# Mutating a nanobody against a KTSC domain-containing protein

The target was a KTSC domain-containing protein from Bacillaceae.

Target sequence: MQFTTFHSEEWNLKTFHTIGYQKDSETLHVCLHGGSTLEVLGVTEQRLFEFILAPYKEQYLQNQLLPNHEVKVVQSKS

Starting nanobody, numbered sequentially along the chain: EVQLVESGGGLVQPGGSLRLSCAASGFTISSYIIAWYRQAPGKGRELVAGISQSGLLLYADSVKGRFTISRDNAKNTLYLQMNSLRPEDTAVYYCAAYGLSGYFSPLEEHWGQGTLVTVSS

Every structure and every effect on binding described here came from computer prediction rather than laboratory measurement.

## Leu58Thr/Tyr98Phe

Per the model, binding after Leu58Thr/Tyr98Phe moved upward from the starting design. In CDR2, threonine kept leucine's contact with target Phe49 but gave up Glu50. In CDR3, phenylalanine stayed against target Trp11 and Leu53 while leaving Ile52. Withdrawing a greasy side chain from an acid may have helped, as may removing a hydroxyl from a hydrophobic patch. This design became the baseline.

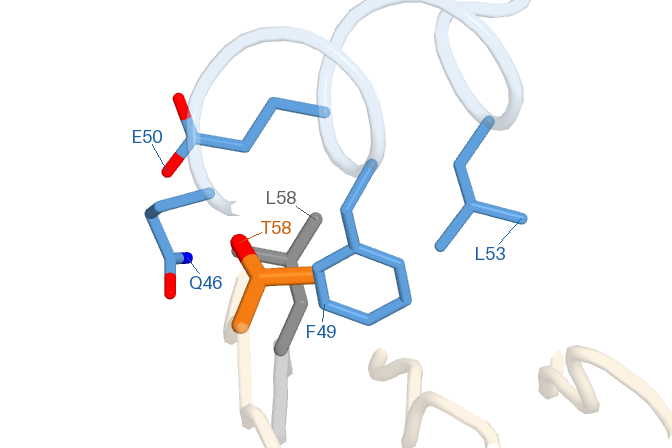
Leu58Thr, with the old side chain in gray, the new one in orange, and target Gln46, Phe49, Glu50 and Leu53 in blue. Here and below, any dashes link polar atoms that lie close in one sampled model; some don't hold up in repeat predictions, and the text doesn't count them.

## Ile33Leu/Pro106Arg

Ile33Leu/Pro106Arg yielded a binder predicted to grip the target more firmly than the baseline. In CDR1, Leu33 held on to target Phe49 and Ile52 but released Leu53. In CDR3, arginine lay against target His7, just as proline had. The contacts offered no clear reason for the gain. Both mutations were carried forward.

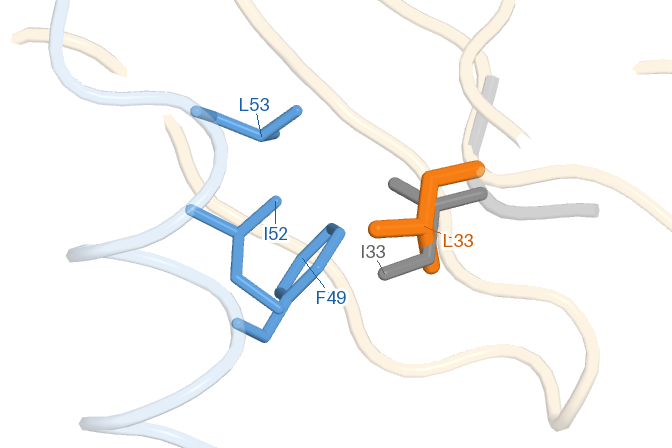
Ile33Leu beside target Phe49, Ile52 and Leu53.

## Thr58Leu/Arg106Pro

Next came Thr58Leu/Arg106Pro, and the predicted call was reduced binding. Both mutations restored starting residues: Leu58 again reached target Glu50 as well as Phe49, and Pro106 still met His7. So at least one of the earlier changes at these positions seemed useful, and the baseline kept both.

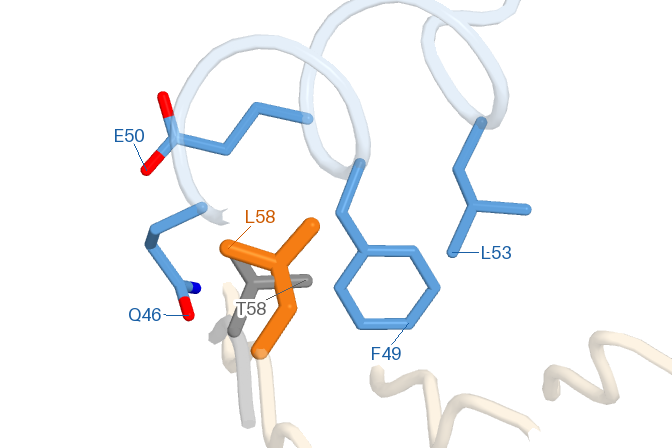
Thr58Leu beside target Gln46, Phe49, Glu50 and Leu53.

## Phe98Ile/Phe104Thr

After Phe98Ile/Phe104Thr, modelled binding fell below the baseline. Ile98 kept target Trp11 but lost Leu53, which the binder's Leu33 picked up. Further along CDR3, Thr104 lost phenylalanine's contact with target Phe3, and the binder's Tyr103 left target Met1. Trading two rings for smaller side chains plausibly thinned the packing.

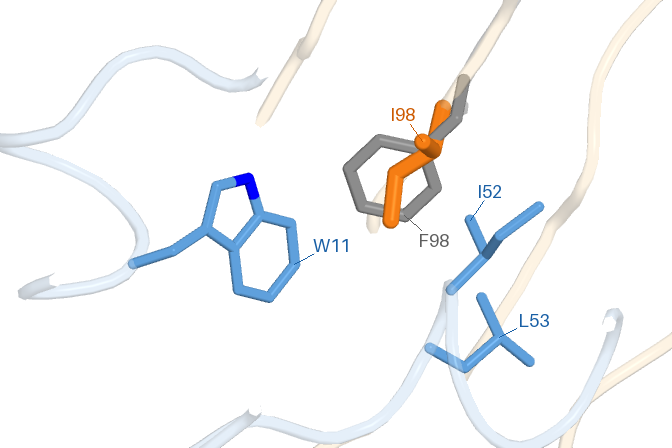
Phe98Ile with target Trp11, Ile52 and Leu53.

## Leu56Val/Ser105Asp

Leu56Val/Ser105Asp gave a binder expected to hold far less firmly than the baseline. The binder's Leu56 had rested on target Glu45 and Phe49, and its Ser105 had shared a backbone hydrogen bond with target Thr5. The model could not place the variant reliably, so shorter reach at 56 and a new charge at 105 were only possible explanations.

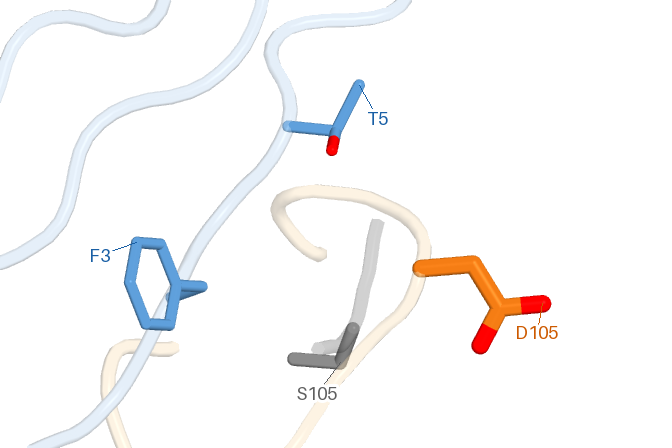
Ser105Asp with target Phe3 and Thr5.

## Phe98Tyr/Phe104Leu

For Phe98Tyr/Phe104Leu, the prediction was much weaker binding than the baseline. Tyr98 still met target Trp11 and Leu53, but Leu104 only grazed Phe3, and the binder's Tyr103 lost target Met1. These were small changes for so large a drop. A hydroxyl in hydrophobic surroundings may have been costly, in keeping with the earlier gain from Leu58Thr/Tyr98Phe.

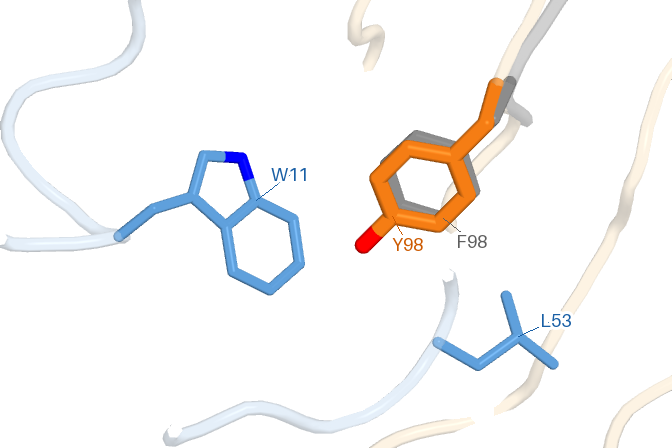
Phe98Tyr beside target Trp11 and Leu53.

## Leu56Thr/Phe98Tyr

According to the model, Leu56Thr/Phe98Tyr sent binding far below the baseline. No dependable arrangement of the complex emerged. Each mutation added a hydroxyl where a nonpolar side chain had packed, at 56 against target Glu45 and Phe49, and at 98 against Trp11 and Leu53. Burying such groups without a hydrogen-bond partner could have carried a penalty.

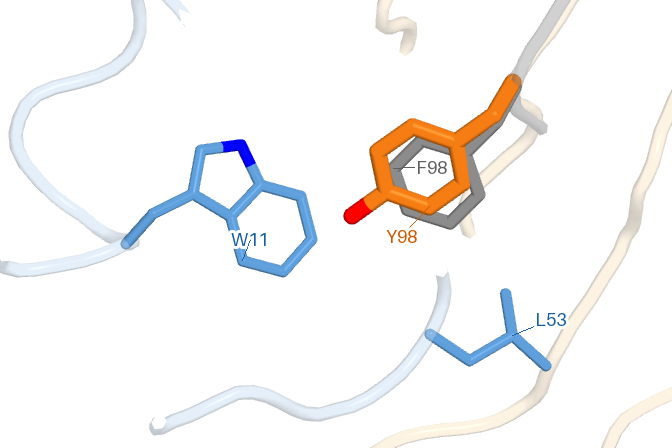
Phe98Tyr, laid onto the earlier design's pose, with target Trp11 and Leu53.

## Gly50Asn/Ser105Leu

Gly50Asn/Ser105Leu produced a far looser predicted grip than the baseline. The binder's Gly50, in CDR2, had only brushed target Phe49 and Leu53, and there may have been little room for a side chain. Leucine at 105 might also have disturbed the backbone pairing with target Thr5. With the variant's placement uncertain, neither idea could be checked.

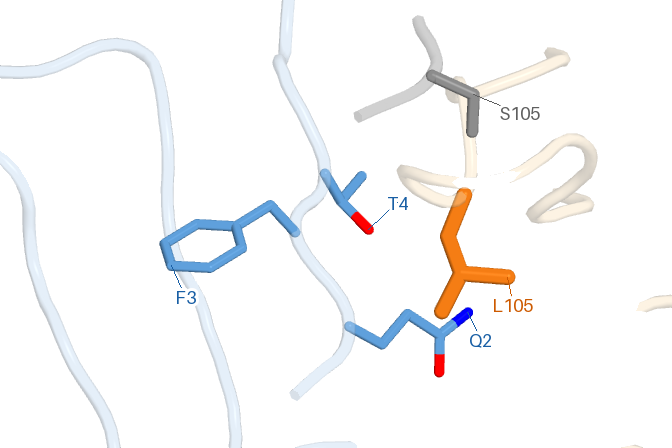
Ser105Leu, laid onto the earlier design's pose, with target Gln2, Phe3 and Thr4.

## Phe98Trp/Ser105Lys

Then came Phe98Trp/Ser105Lys, with a predicted call of sharply reduced binding against the baseline. The model settled on no trustworthy complex. Tryptophan may have been too large for phenylalanine's place against target Trp11 and Leu53, while lysine brought a long, charged side chain to the stretch that had paired with target Thr5.

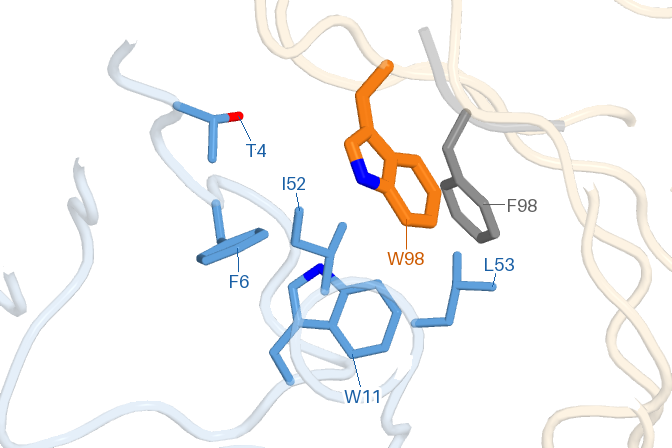
Phe98Trp among target Thr4, Phe6, Trp11, Ile52 and Leu53.

## Leu56Tyr/Phe98Arg

Computed binding after Leu56Tyr/Phe98Arg moved steeply downward from the baseline. Again the new contacts could not be read with confidence. Arginine would have put a charge into the hydrophobic patch at target Trp11 and Leu53, and tyrosine a rigid ring where leucine had fitted against Glu45 and Phe49. Either could have been disruptive.

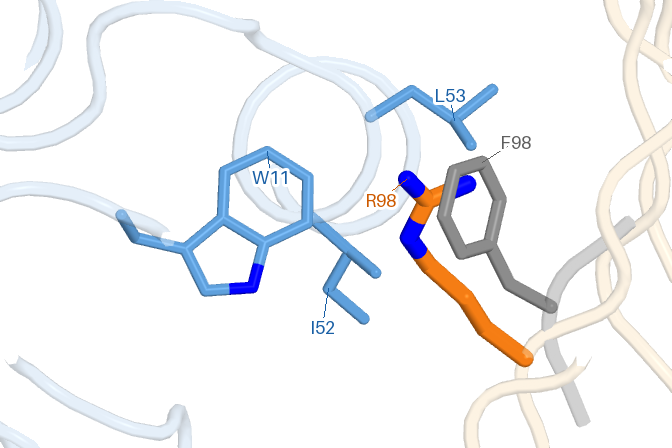
Phe98Arg with target Trp11, Ile52 and Leu53.

## Tyr103Trp/Arg106Asn

Tyr103Trp/Arg106Asn yielded a binder predicted to grip about as firmly as the baseline. Trp103 lost tyrosine's contacts with target Met1 and Gln2, while Asn106 stayed against His7 and added a hydrogen bond to it. Perhaps loss and gain cancelled, or perhaps neither mattered much. The baseline stayed as it was.

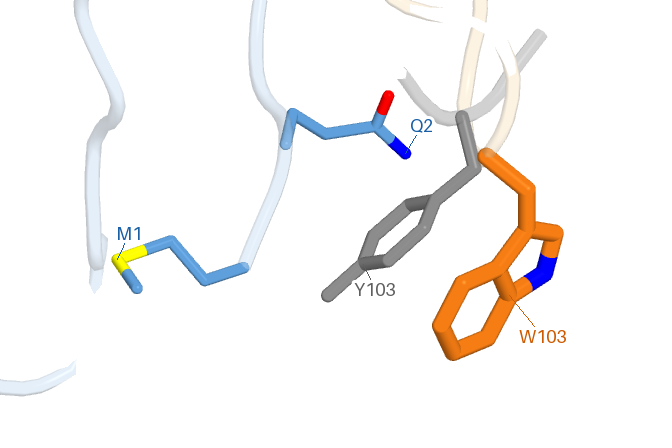
Tyr103Trp with target Met1 and Gln2.

## Arg106Thr/Glu109Trp

For Arg106Thr/Glu109Trp, the predicted call was weaker binding than the baseline. Thr106 preserved the contact with target His7. In CDR3, Trp109 lay against target Glu10 and Trp11 but lacked glutamate's hydrogen bond to Trp11. Elsewhere, the binder's Trp111 gained a hydrogen bond to target Glu10, and its Tyr103 left Met1. The bond to Trp11 may have been worth more than the additions.

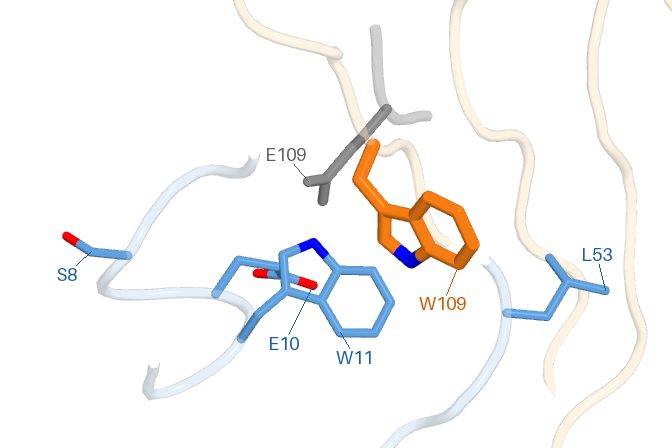
Glu109Trp among target Ser8, Glu10, Trp11 and Leu53.

## Thr58Ile/Leu100Gln/Tyr103Thr/Phe104Thr

Per the model, Thr58Ile/Leu100Gln/Tyr103Thr/Phe104Thr lowered binding from the baseline. Ile58 added target Glu50 to its Phe49 contact, as leucine had. The three CDR3 residues had covered target Met1 through Thr4, and only a faint touch between Gln100 and Thr4 remained.

The binder's Leu33 and Leu56 gained target Leu53 and Gln46, respectively, but its Arg45 lost a salt bridge to Glu10 and its Leu57 a backbone hydrogen bond to Gln46. No single mutation could be blamed.

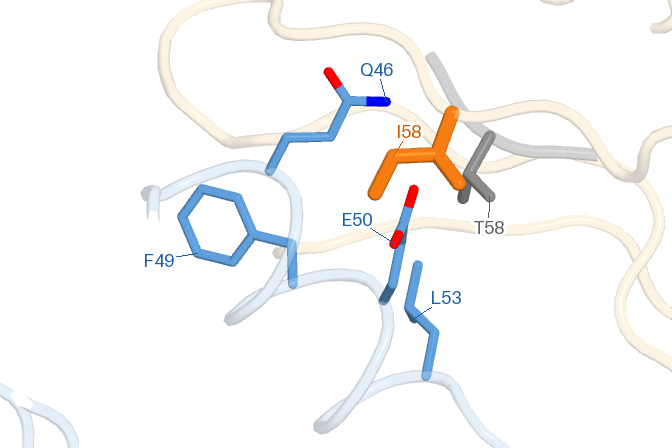
Thr58Ile beside target Gln46, Phe49, Glu50 and Leu53.

## Ser105Asn/Arg106His

Ser105Asn/Arg106His left the predicted grip about level with the baseline. Asn105 kept the backbone bond to target Thr5 and added packing against Phe3, while His106 kept His7 and hydrogen-bonded to it. Meanwhile, the binder's Tyr103 and Phe104 lost target Met1 and Phe3. A compact, neutral, polar residue thus seemed acceptable at 105, though neither mutation was kept.

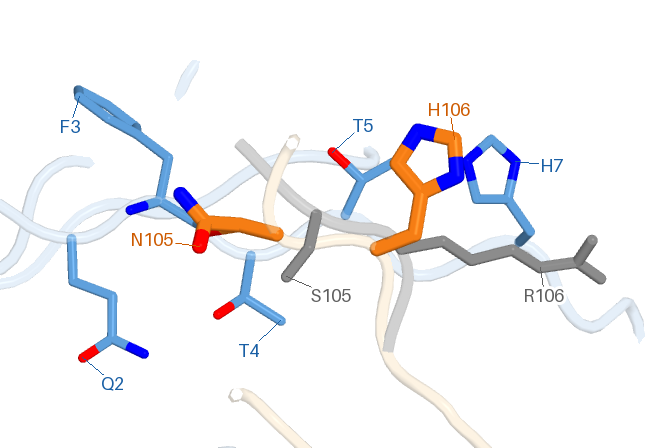
Ser105Asn/Arg106His with target Gln2, Phe3, Thr4, Thr5 and His7.

## Gly50Leu/Phe98Met

Next was Gly50Leu/Phe98Met, predicted to bind far more weakly than the baseline. The model found no convincing way to seat it. Leucine may have crowded the space between glycine and target Phe49 and Leu53, and flexible methionine may have been a poor substitute for a flat ring against Trp11.

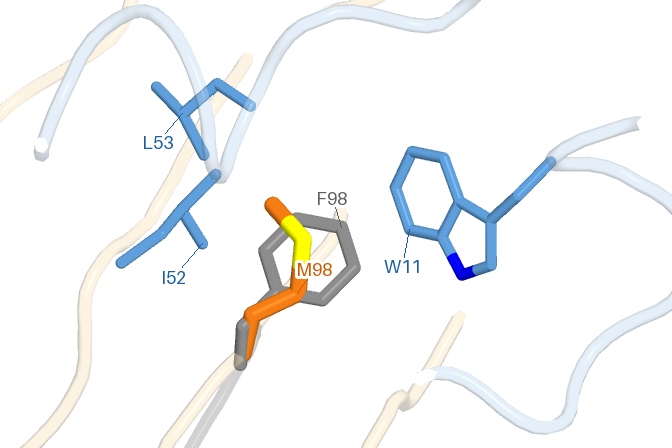
Phe98Met, laid onto the earlier design's pose, with target Trp11, Ile52 and Leu53.

## Leu33Thr/Phe104Ile

Modelled binding after Leu33Thr/Phe104Ile moved downward from the baseline. Thr33 kept target Phe49 but exchanged Ile52 for Leu53, and Ile104 still reached Phe3. Packing grew elsewhere, against target Trp11, Gln46 and Ile52. However, the binder's Arg45 lost both its salt bridge to target Glu10 and a backbone hydrogen bond with target Tyr56, and its Leu57 lost the bond to Gln46. Extra packing apparently did not make up for those polar links.

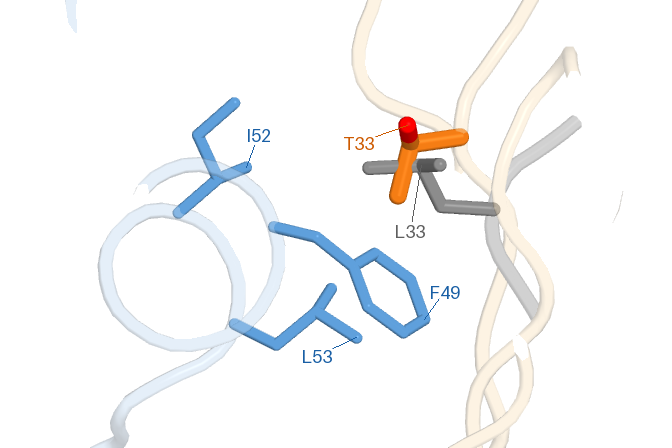
Leu33Thr beside target Phe49, Ile52 and Leu53.

## Gln53Glu/Ser101Gly

Gln53Glu/Ser101Gly gave a binder expected to hold more firmly than the baseline. Position 53, in CDR2, had no lasting target contact before or after, and position 101, in CDR3, went from none to skimming target Gln2. Nearby, the binder's Leu100 traded target Thr4 for Ile52, and its Arg106 gained a hydrogen bond to His7. Glycine may have let the loop settle differently, although the new charge could also have contributed. Both mutations entered the baseline.

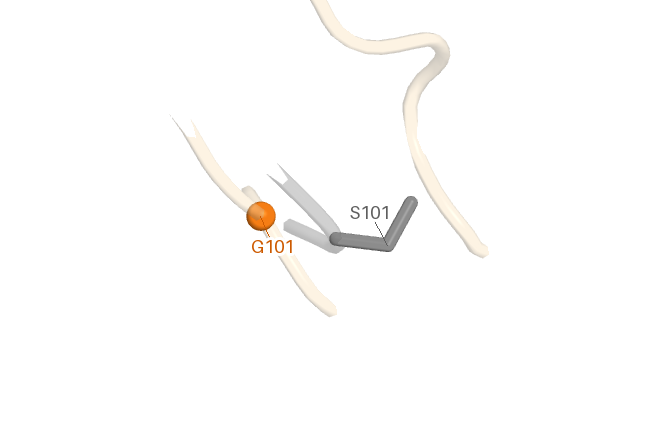
Ser101Gly, with no target residue close enough to be drawn.

## Ile34Met/Leu56Met/Gly99Arg/Phe104Ile

For Ile34Met/Leu56Met/Gly99Arg/Phe104Ile, the predicted call was enhanced binding over the baseline. Met56 kept target Glu45 and Phe49 and added Gln46, perhaps because a long, flexible chain suited that helix surface. Positions 34 in CDR1 and 99 in CDR3 made no consistent target contact before or after, and Ile104 let go of target Phe3.

The binder's Gly101 gained a backbone hydrogen bond to target Thr4, while its Tyr103 lost Met1, its Ser105 a backbone bond to Phe3, and its Arg106 the hydrogen bond to His7. This mixed exchange did not reveal which mutation helped. All four were kept.

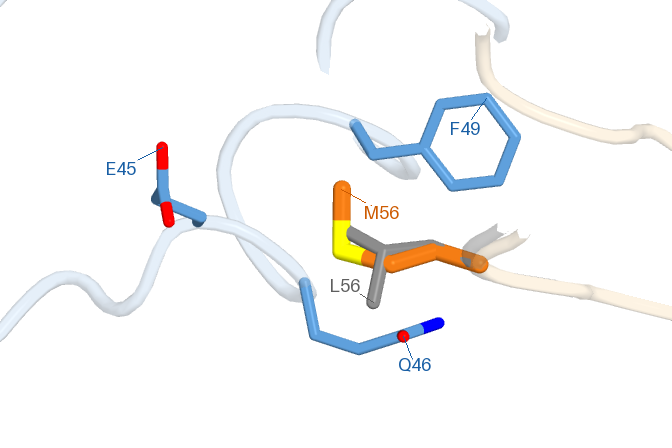
Leu56Met beside target Glu45, Gln46 and Phe49.

## The resulting nanobody and what the target wanted

That last design was the best overall, with a confidently modelled interface and far better predicted binding than the start. It carried Ile33Leu/Ile34Met/Gln53Glu/Leu56Met/Leu58Thr/Tyr98Phe/Gly99Arg/Ser101Gly/Phe104Ile/Pro106Arg.

Final sequence: EVQLVESGGGLVQPGGSLRLSCAASGFTISSYLMAWYRQAPGKGRELVAGISESGMLTYADSVKGRFTISRDNAKNTLYLQMNSLRPEDTAVYYCAAFRLGGYISRLEEHWGQGTLVTVSS

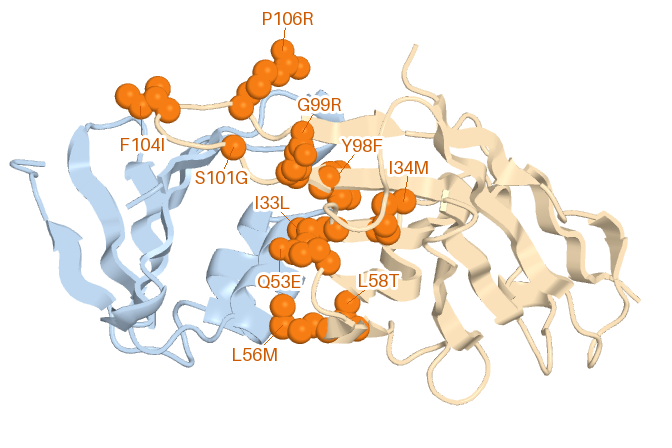
The whole final complex, with the target in pale blue, the binder in pale orange, and side chains that differ from the start as orange spheres.

Because mutations always came in groups, the preferences at single positions remained inferences. The predictions favored hydrophobic cover for target Trp11, Phe49, Ile52 and Leu53. On the binder, that meant phenylalanine at 98, leucine at 33 and methionine or leucine at 56, supported by Ala35, Leu47 and Leu100, with a small threonine at 58.

They also favored keeping the surrounding polar links: framework Tyr37 to the backbone of target Leu53, framework Arg45 to target Glu10 and Tyr56, the Leu57 backbone to target Gln46, and Glu109 to target Trp11. In CDR3, Gly101, Ser105 and Leu107 made backbone hydrogen bonds along target Thr4 and Thr5, with serine or asparagine acceptable at 105. Every residue tried at binder position 106 reached target His7, and the contacts of 103 and 104 with target Met1 and Phe3 appeared dispensable.

The predictions argued against giving the binder a larger residue than glycine at 50, valine, threonine or tyrosine at 56, leucine or isoleucine at 58, a charged or bulky residue at 105, tryptophan at 109, or any of the tested replacements for phenylalanine at 98.